Target, a DnaJ domain-containing protein from a Chloroflexota bacterium: MLDAYDPNELLGIASGASEDEIRKAFRRKAKVVHPDVSNAPDAAEQFTRLKAAHDLLIERLSNPLAPTPEDLYRPAREVSEEEQELILQSHRRRREAEQRRRSRRRAAVKGNARRAQRENDRIRAEMARRRAAYEAQQREQDTGGEWDS

Starting minibinder, 86 residues: SNDRLYYNIEQELFMKLFSAFKNRDNDDYGLRDVFIDDDGIVTAYFEGGDEFEFDIKTMEKVAADDDEIAEEILEILEEILKKFFQ

Folding the sequences together gives this model.
């Protein structure tokens, strides 16, 4: 069989697989080909190829304009230096996108913590008011209850 | 360039971290991805939503959803960075 670069075929999944399917397929195959488990002399390279296939498919789900596997499949000799540059550019775009996503998540977590603290403060104040009302009602009943009712 | 260096570090880090955590679950917990940004912040994402952030300039955790896991990651990160930066 040719070593054609088809990310779906490398992961053993159907075209159009969901994110969860892609991740599960990667994890299952990666556990077998990992250099800590495999004695193949190229185990690290096989693992890296599998990871690259996973990353391409995930990028395609997040960015529909990302190159298709067919767009990346070219004669190796003609694009060795240019292909390397395209790979690094794609990696740079992915890294920058994840940096922005992380910054948004960090800001959201900080805002969620502040909202949670304000809500907890509201709950504590409400419980204090209810306790005070209950205790006031108990004192009123103890001293002026309706004994003839 | 720094792009190739960071790519190589990310691939090595992913490979090592994946192995370290591959047996911690019934496929419900494990490394999902790892990135190094331009500011030298490493972020590791786990299945289940746990995230861990480390500053490679100081070798300190920046954020962690589990302190014991963060220490395990930091040990591996230190070992890998030694390889690439001395």

The site was mostly helical and rich in basic residues. The binder's first helix laid Phe14, Met15 and Phe18 across a target patch including Phe26, His34 and Phe47, while its acidic strands and loops met target arginines. All structures and changes in binding were computed, and none was confirmed by measurement.

Logged D27W+F35D. Predicted affinity for the target: much worse. In the parent, loop residue Asp27 formed salt bridges with target Arg27 and Lys31, and strand residue Phe35 lay against target Arg94 and Glu98. The mutant could not be placed reliably. Replacing a packed ring with a carboxylate near Glu98 may have been costly, though the bulky tryptophan could also have contributed.

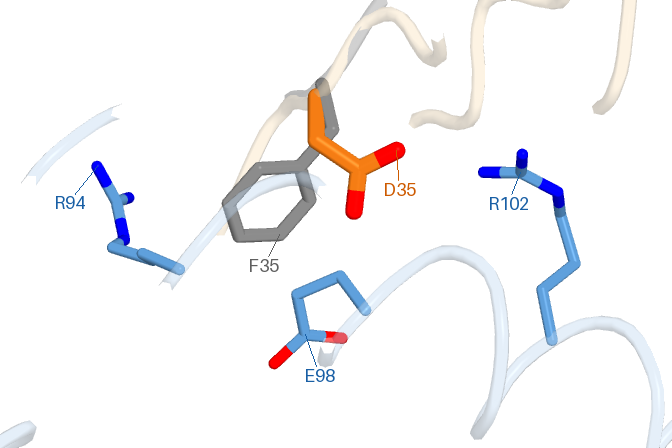
F35D overlaid on the parent's pose by target Arg94, Glu98 and Arg102, with the old side chain gray, the new one orange and target residues blue. In every panel, a dashed line is a polar contact in that particular model; the discussion ignores those that don't recur across predictions.

The verdict on D27L+D39E was essentially unchanged predicted binding. Leu27 gave up both salt bridges, suggesting they were dispensable. The longer Glu39 traded a hydrogen bond to target Gln99 for a salt bridge with Arg106, which may have compensated. The starting design remained the parent.

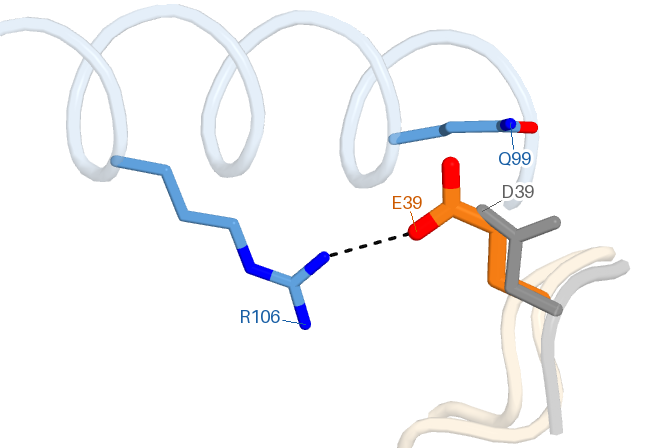
D39E with target Gln99 and Arg106.

The G30W+F35V change seemed to do little to modelled binding. Gly30 had only grazed target Arg27, whereas tryptophan rested against both Arg27 and Lys31. Val35 kept the phenylalanine's target partners, Arg94 and Glu98, so a smaller hydrophobic group apparently sufficed. Neither mutation was kept.

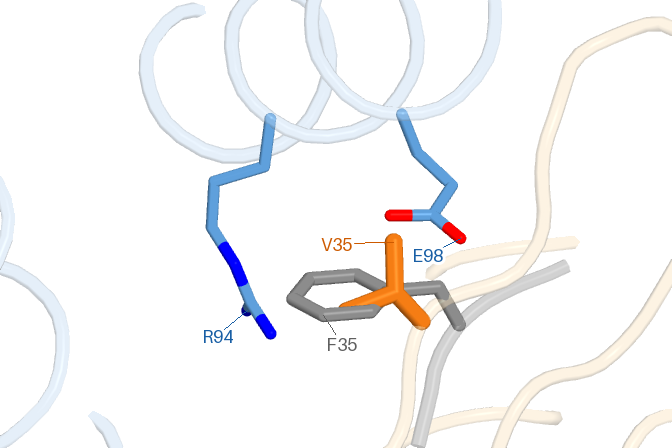
F35V with target Arg94 and Glu98.

G49Q+E53K was worth a look, because it severely impaired predicted binding. Gly49 had no stable target contact, while Glu53, on the same strand, paired with target Arg106. No reliable pose emerged. Repulsion between the new lysine and target arginines was a plausible cause, but losing glycine's backbone freedom might also have strained the fold.

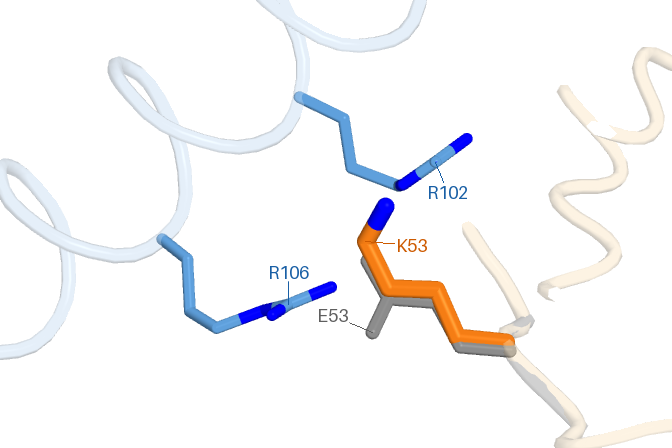
E53K overlaid on the parent's pose, with target Arg102 and Arg106.

With I36V+A63S, the binder's computed affinity rose. Position 36 only brushed target Arg95 before and after, and position 63 had no lasting contact, so direct contacts did not explain the gain. Elsewhere, binder Tyr45 settled against target Glu98, and binder Glu47 paired with target Arg27. This mutant became the parent.

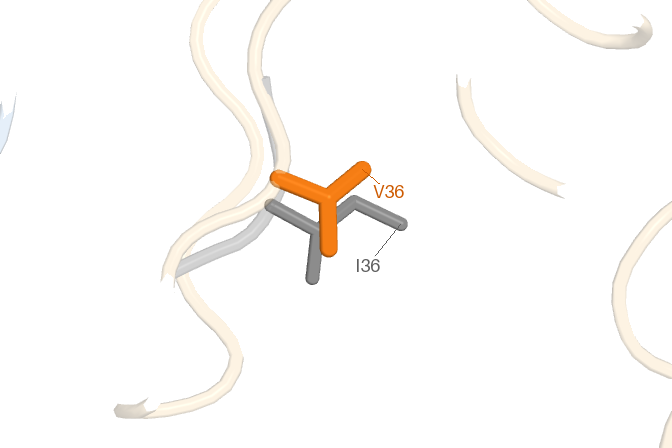
I36V, with no target residue near enough to draw.

Under S19G+K22M, predicted binding went up. Ser19, in the first helix, had touched target His34 and hydrogen-bonded to Asp36; glycine instead made a backbone hydrogen bond to His34. Lys22 had no persistent contact in this parent, whereas Met22 packed against target Lys31 and His34. An uncharged, flexible chain probably suited that basic surface better, though the mutations were not tested separately. Both were carried forward.

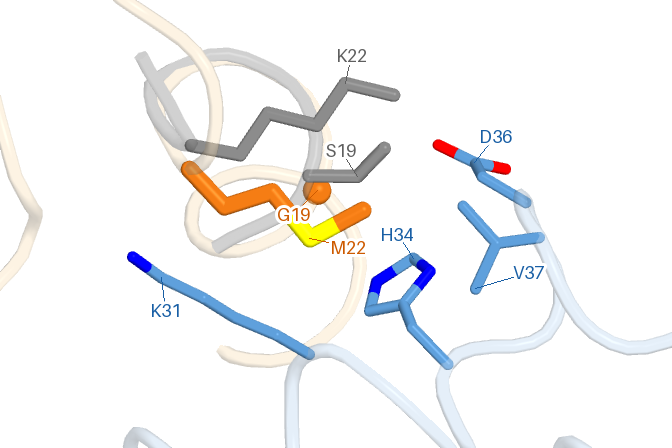
S19G+K22M with target Lys31, His34, Asp36 and Val37.

Logged F35V+Y45K. Predicted affinity: maintained. Val35 leaned on target Arg95 in place of Arg94 and retained Glu98. Tyr45 had only skimmed target Arg102 and Arg105 in this parent; lysine bridged to target Glu98 but sat near Arg101, so attraction and repulsion may have cancelled. The parent stood.

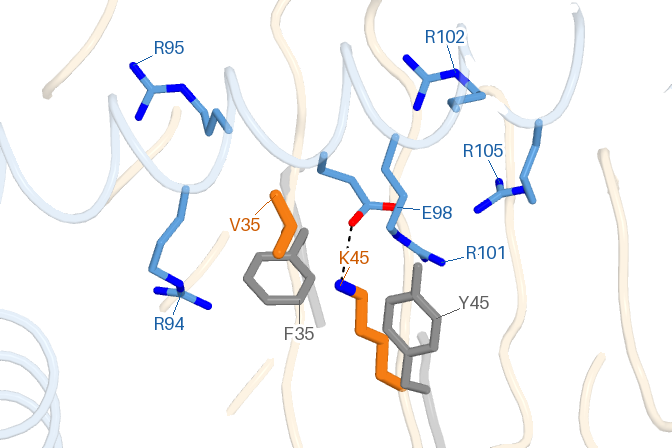
F35V+Y45K with target Arg94, Arg95, Glu98, Arg101, Arg102 and Arg105.

The verdict on R4K+M22V was sharply reduced predicted binding. The parent's Arg4 hydrogen-bonded to target Gln84, and its Met22 covered target Lys31 and His34. The mutant's placement was too uncertain to assign contacts. Short, branched valine may have lacked methionine's reach, or lysine may have poorly replaced arginine's hydrogen-bonding group.

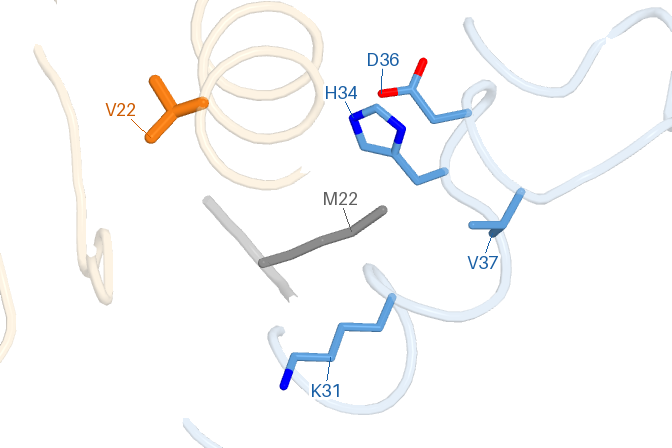
M22V overlaid on the parent's pose, with target Lys31, His34, Asp36 and Val37.

The R32Y+F35Y change seemed neutral for computed binding. Tyr32 kept the packing against target Arg23 and added a hydrogen bond to it. The pose shifted, moving position 35 from target Arg94 and Glu98 to Arg95, Glu96 and Gln99. Salt bridges formed and broke elsewhere, perhaps evening out, and the mutant was set aside.

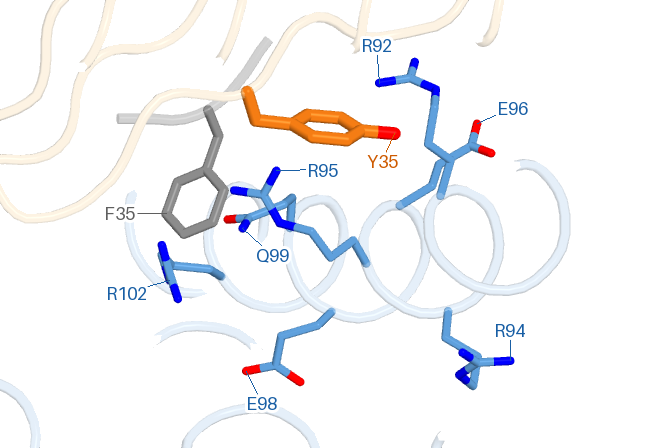
F35Y with target Arg92, Arg94, Arg95, Glu96, Glu98, Gln99 and Arg102.

S1T+F35Y merited a note, because it hardly moved predicted binding. Thr1 lost serine's marginal contact with target Arg92. Tyr35 lay against target Arg95 and Glu98 rather than Arg94 and Glu98, and its hydroxyl brought no evident advantage. The parent was retained.

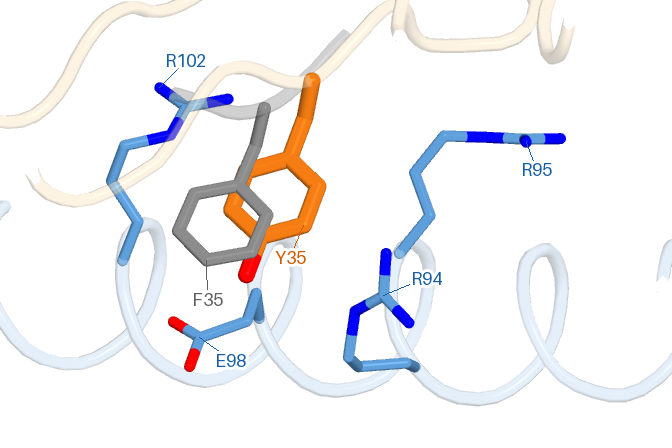
F35Y with target Arg94, Arg95, Glu98 and Arg102.

With G30W+Y45K, modelled affinity stayed about where it was. Trp30 again covered target Arg27 and Lys31, which glycine had left free, and Lys45 again met both target Glu98 and the like-charged Arg101. Binder Asp38 lost its bridge to target Arg95 as other bridges formed. The added packing yielded no net gain, and neither mutation was adopted.

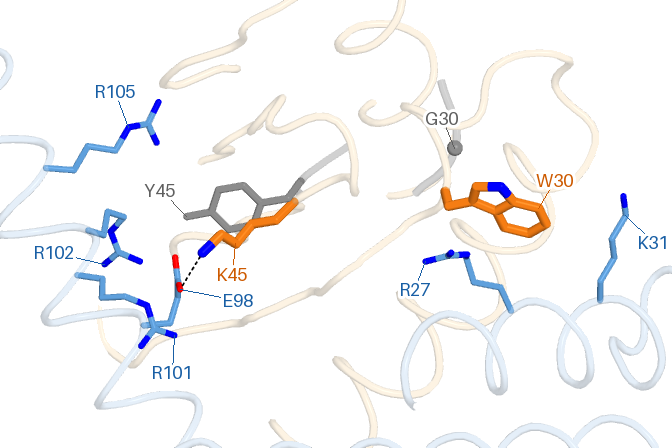
G30W+Y45K with target Arg27, Lys31, Glu98, Arg101, Arg102 and Arg105.

What happened with R32D+V36I was that predicted binding stayed put. In a shifted pose, position 32 left target Arg23 and paired with Arg102, while the backbone hydrogen bond from position 36 moved from target Arg95 to Arg92. Losses elsewhere, including binder Phe35 against target Glu98, may have offset the new charge pair. The parent kept Arg32 and Val36.

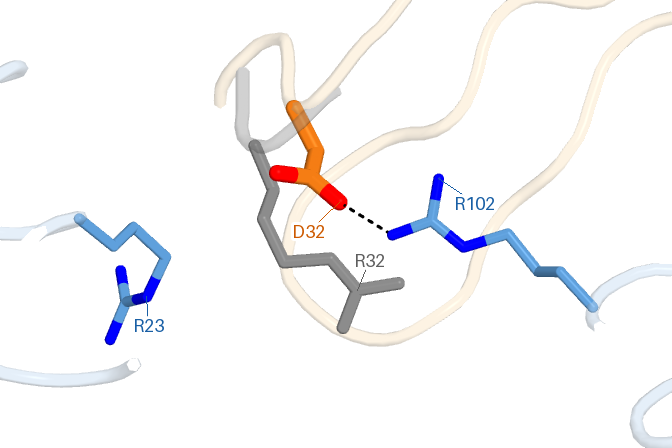
R32D with target Arg23 and Arg102.

Logged R32E+E47W. Computed affinity: about level. Glu32 kept the packing against target Arg23 and formed salt bridges with it and Arg102. Trp47 rested on target Arg23 and Arg27 but surrendered glutamate's bridge to Arg27. The pose moved, and gaining one acid while losing another seemed an even trade. The parent was unchanged.

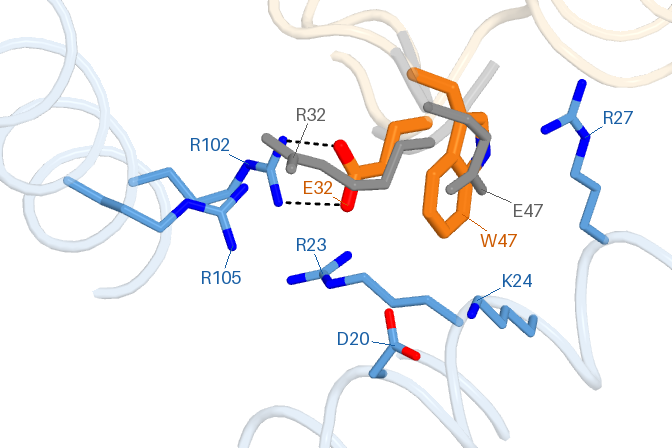
R32E+E47W with target Asp20, Arg23, Lys24, Arg27, Arg102 and Arg105.

The verdict on M15L+F35I was little change in predicted binding. Leu15 preserved methionine's backbone hydrogen bond to target His34 and its packing with His34, Pro35 and Phe47, missing only Ala44. Ile35 still met target Arg94 and Glu98. Both positions appeared to accept another hydrophobic shape, but neither swap was kept.

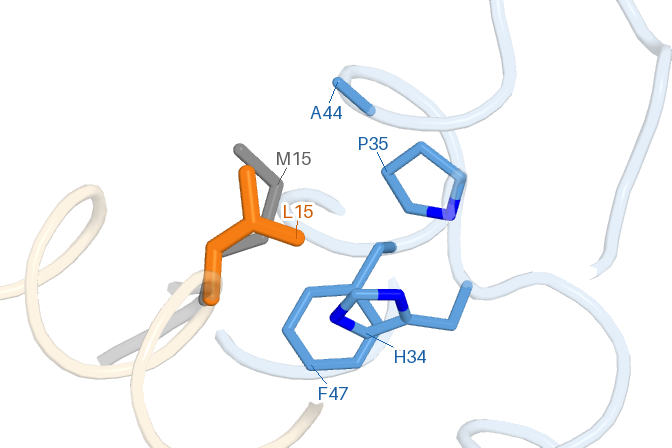
M15L with target His34, Pro35, Ala44 and Phe47.

The G30Y+D37E change seemed to help, raising predicted affinity. Where glycine had no stable contact, Tyr30 packed against target Arg27 and Lys31 and hydrogen-bonded to Lys31, a bond tryptophan had not made. Asp37 had rested against target Gln99; the longer glutamate hydrogen-bonded to it and lay along Arg95. The pose also shifted, so either mutation or the rearrangement could have been responsible. This mutant became the parent.

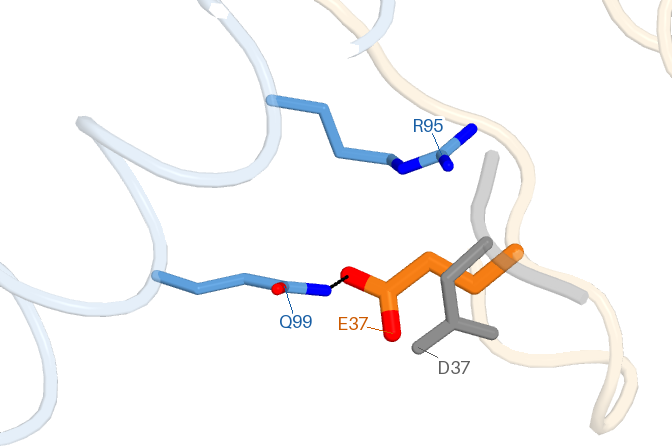
D37E with target Arg95 and Gln99, the earlier binder overlaid on the new pose.

F14Y+R32K was worth a look, because it weakened predicted binding. Tyr14 kept phenylalanine's target neighbours, Phe26, Phe47 and Lys51, but its hydroxyl may have been costly in that largely nonpolar patch. Lys32 lost arginine's packing against target Arg23 and its salt bridge with Glu98. Earlier, tolerated replacements at 32 had all retained some target contact, so this disengagement was another possible cause. The mutant was dropped.

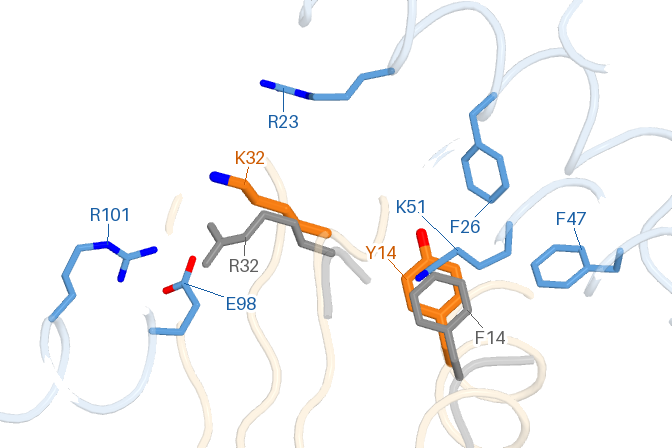
F14Y+R32K with target Arg23, Phe26, Phe47, Lys51, Glu98 and Arg101.

The best design carried S19G+K22M+G30Y+I36V+D37E+A63S, had a confidently modelled interface, and was predicted to bind far better than the start: SNDRLYYNIEQELFMKLFGAFMNRDNDDYYLRDVFVEDDGIVTAYFEGGDEFEFDIKTMEKVSADDDEIAEEILEILEEILKKFFQ

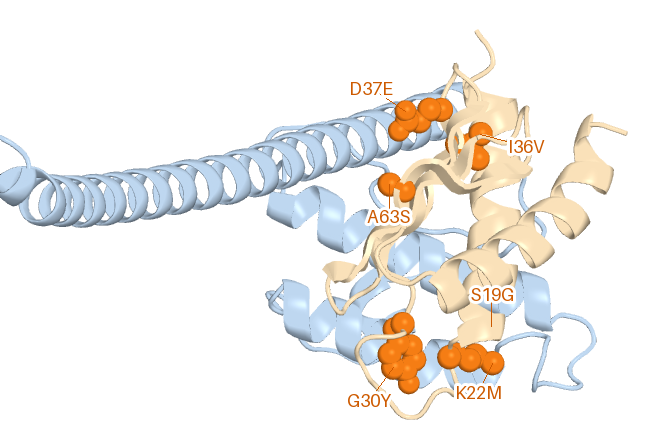
The final complex, target pale blue and binder pale orange, with side chains that differ from the start as orange spheres.

The predictions favored a binder helix presenting hydrophobic Phe14, Met15 and Phe18 around target Phe47, with Tyr7 and Glu10 against target His91. Around that core they favored Gly19 together with a long, uncharged Met22 at target His34, and Tyr30 together with Glu37, each combining packing with a hydrogen bond. Binder acids at 3, 47, 51, 53 and 65 complemented the target's arginines. Binder position 35 accepted Phe, Tyr, Val or Ile, position 15 accepted Leu, and position 32 tolerated Tyr or an acid with a shift in pose.

The predictions disfavored mutants with an acid at 35 plus tryptophan at 27, a charge reversal at 53 plus glutamine at 49, shorter side chains at 4 and 22, or a hydroxyl at 14 plus lysine at 32. Because these mutations came in pairs, each alone remained only a suspect. Extra salt bridges often left predicted binding level, so a new contact was best weighed against what the rest of the interface gave up.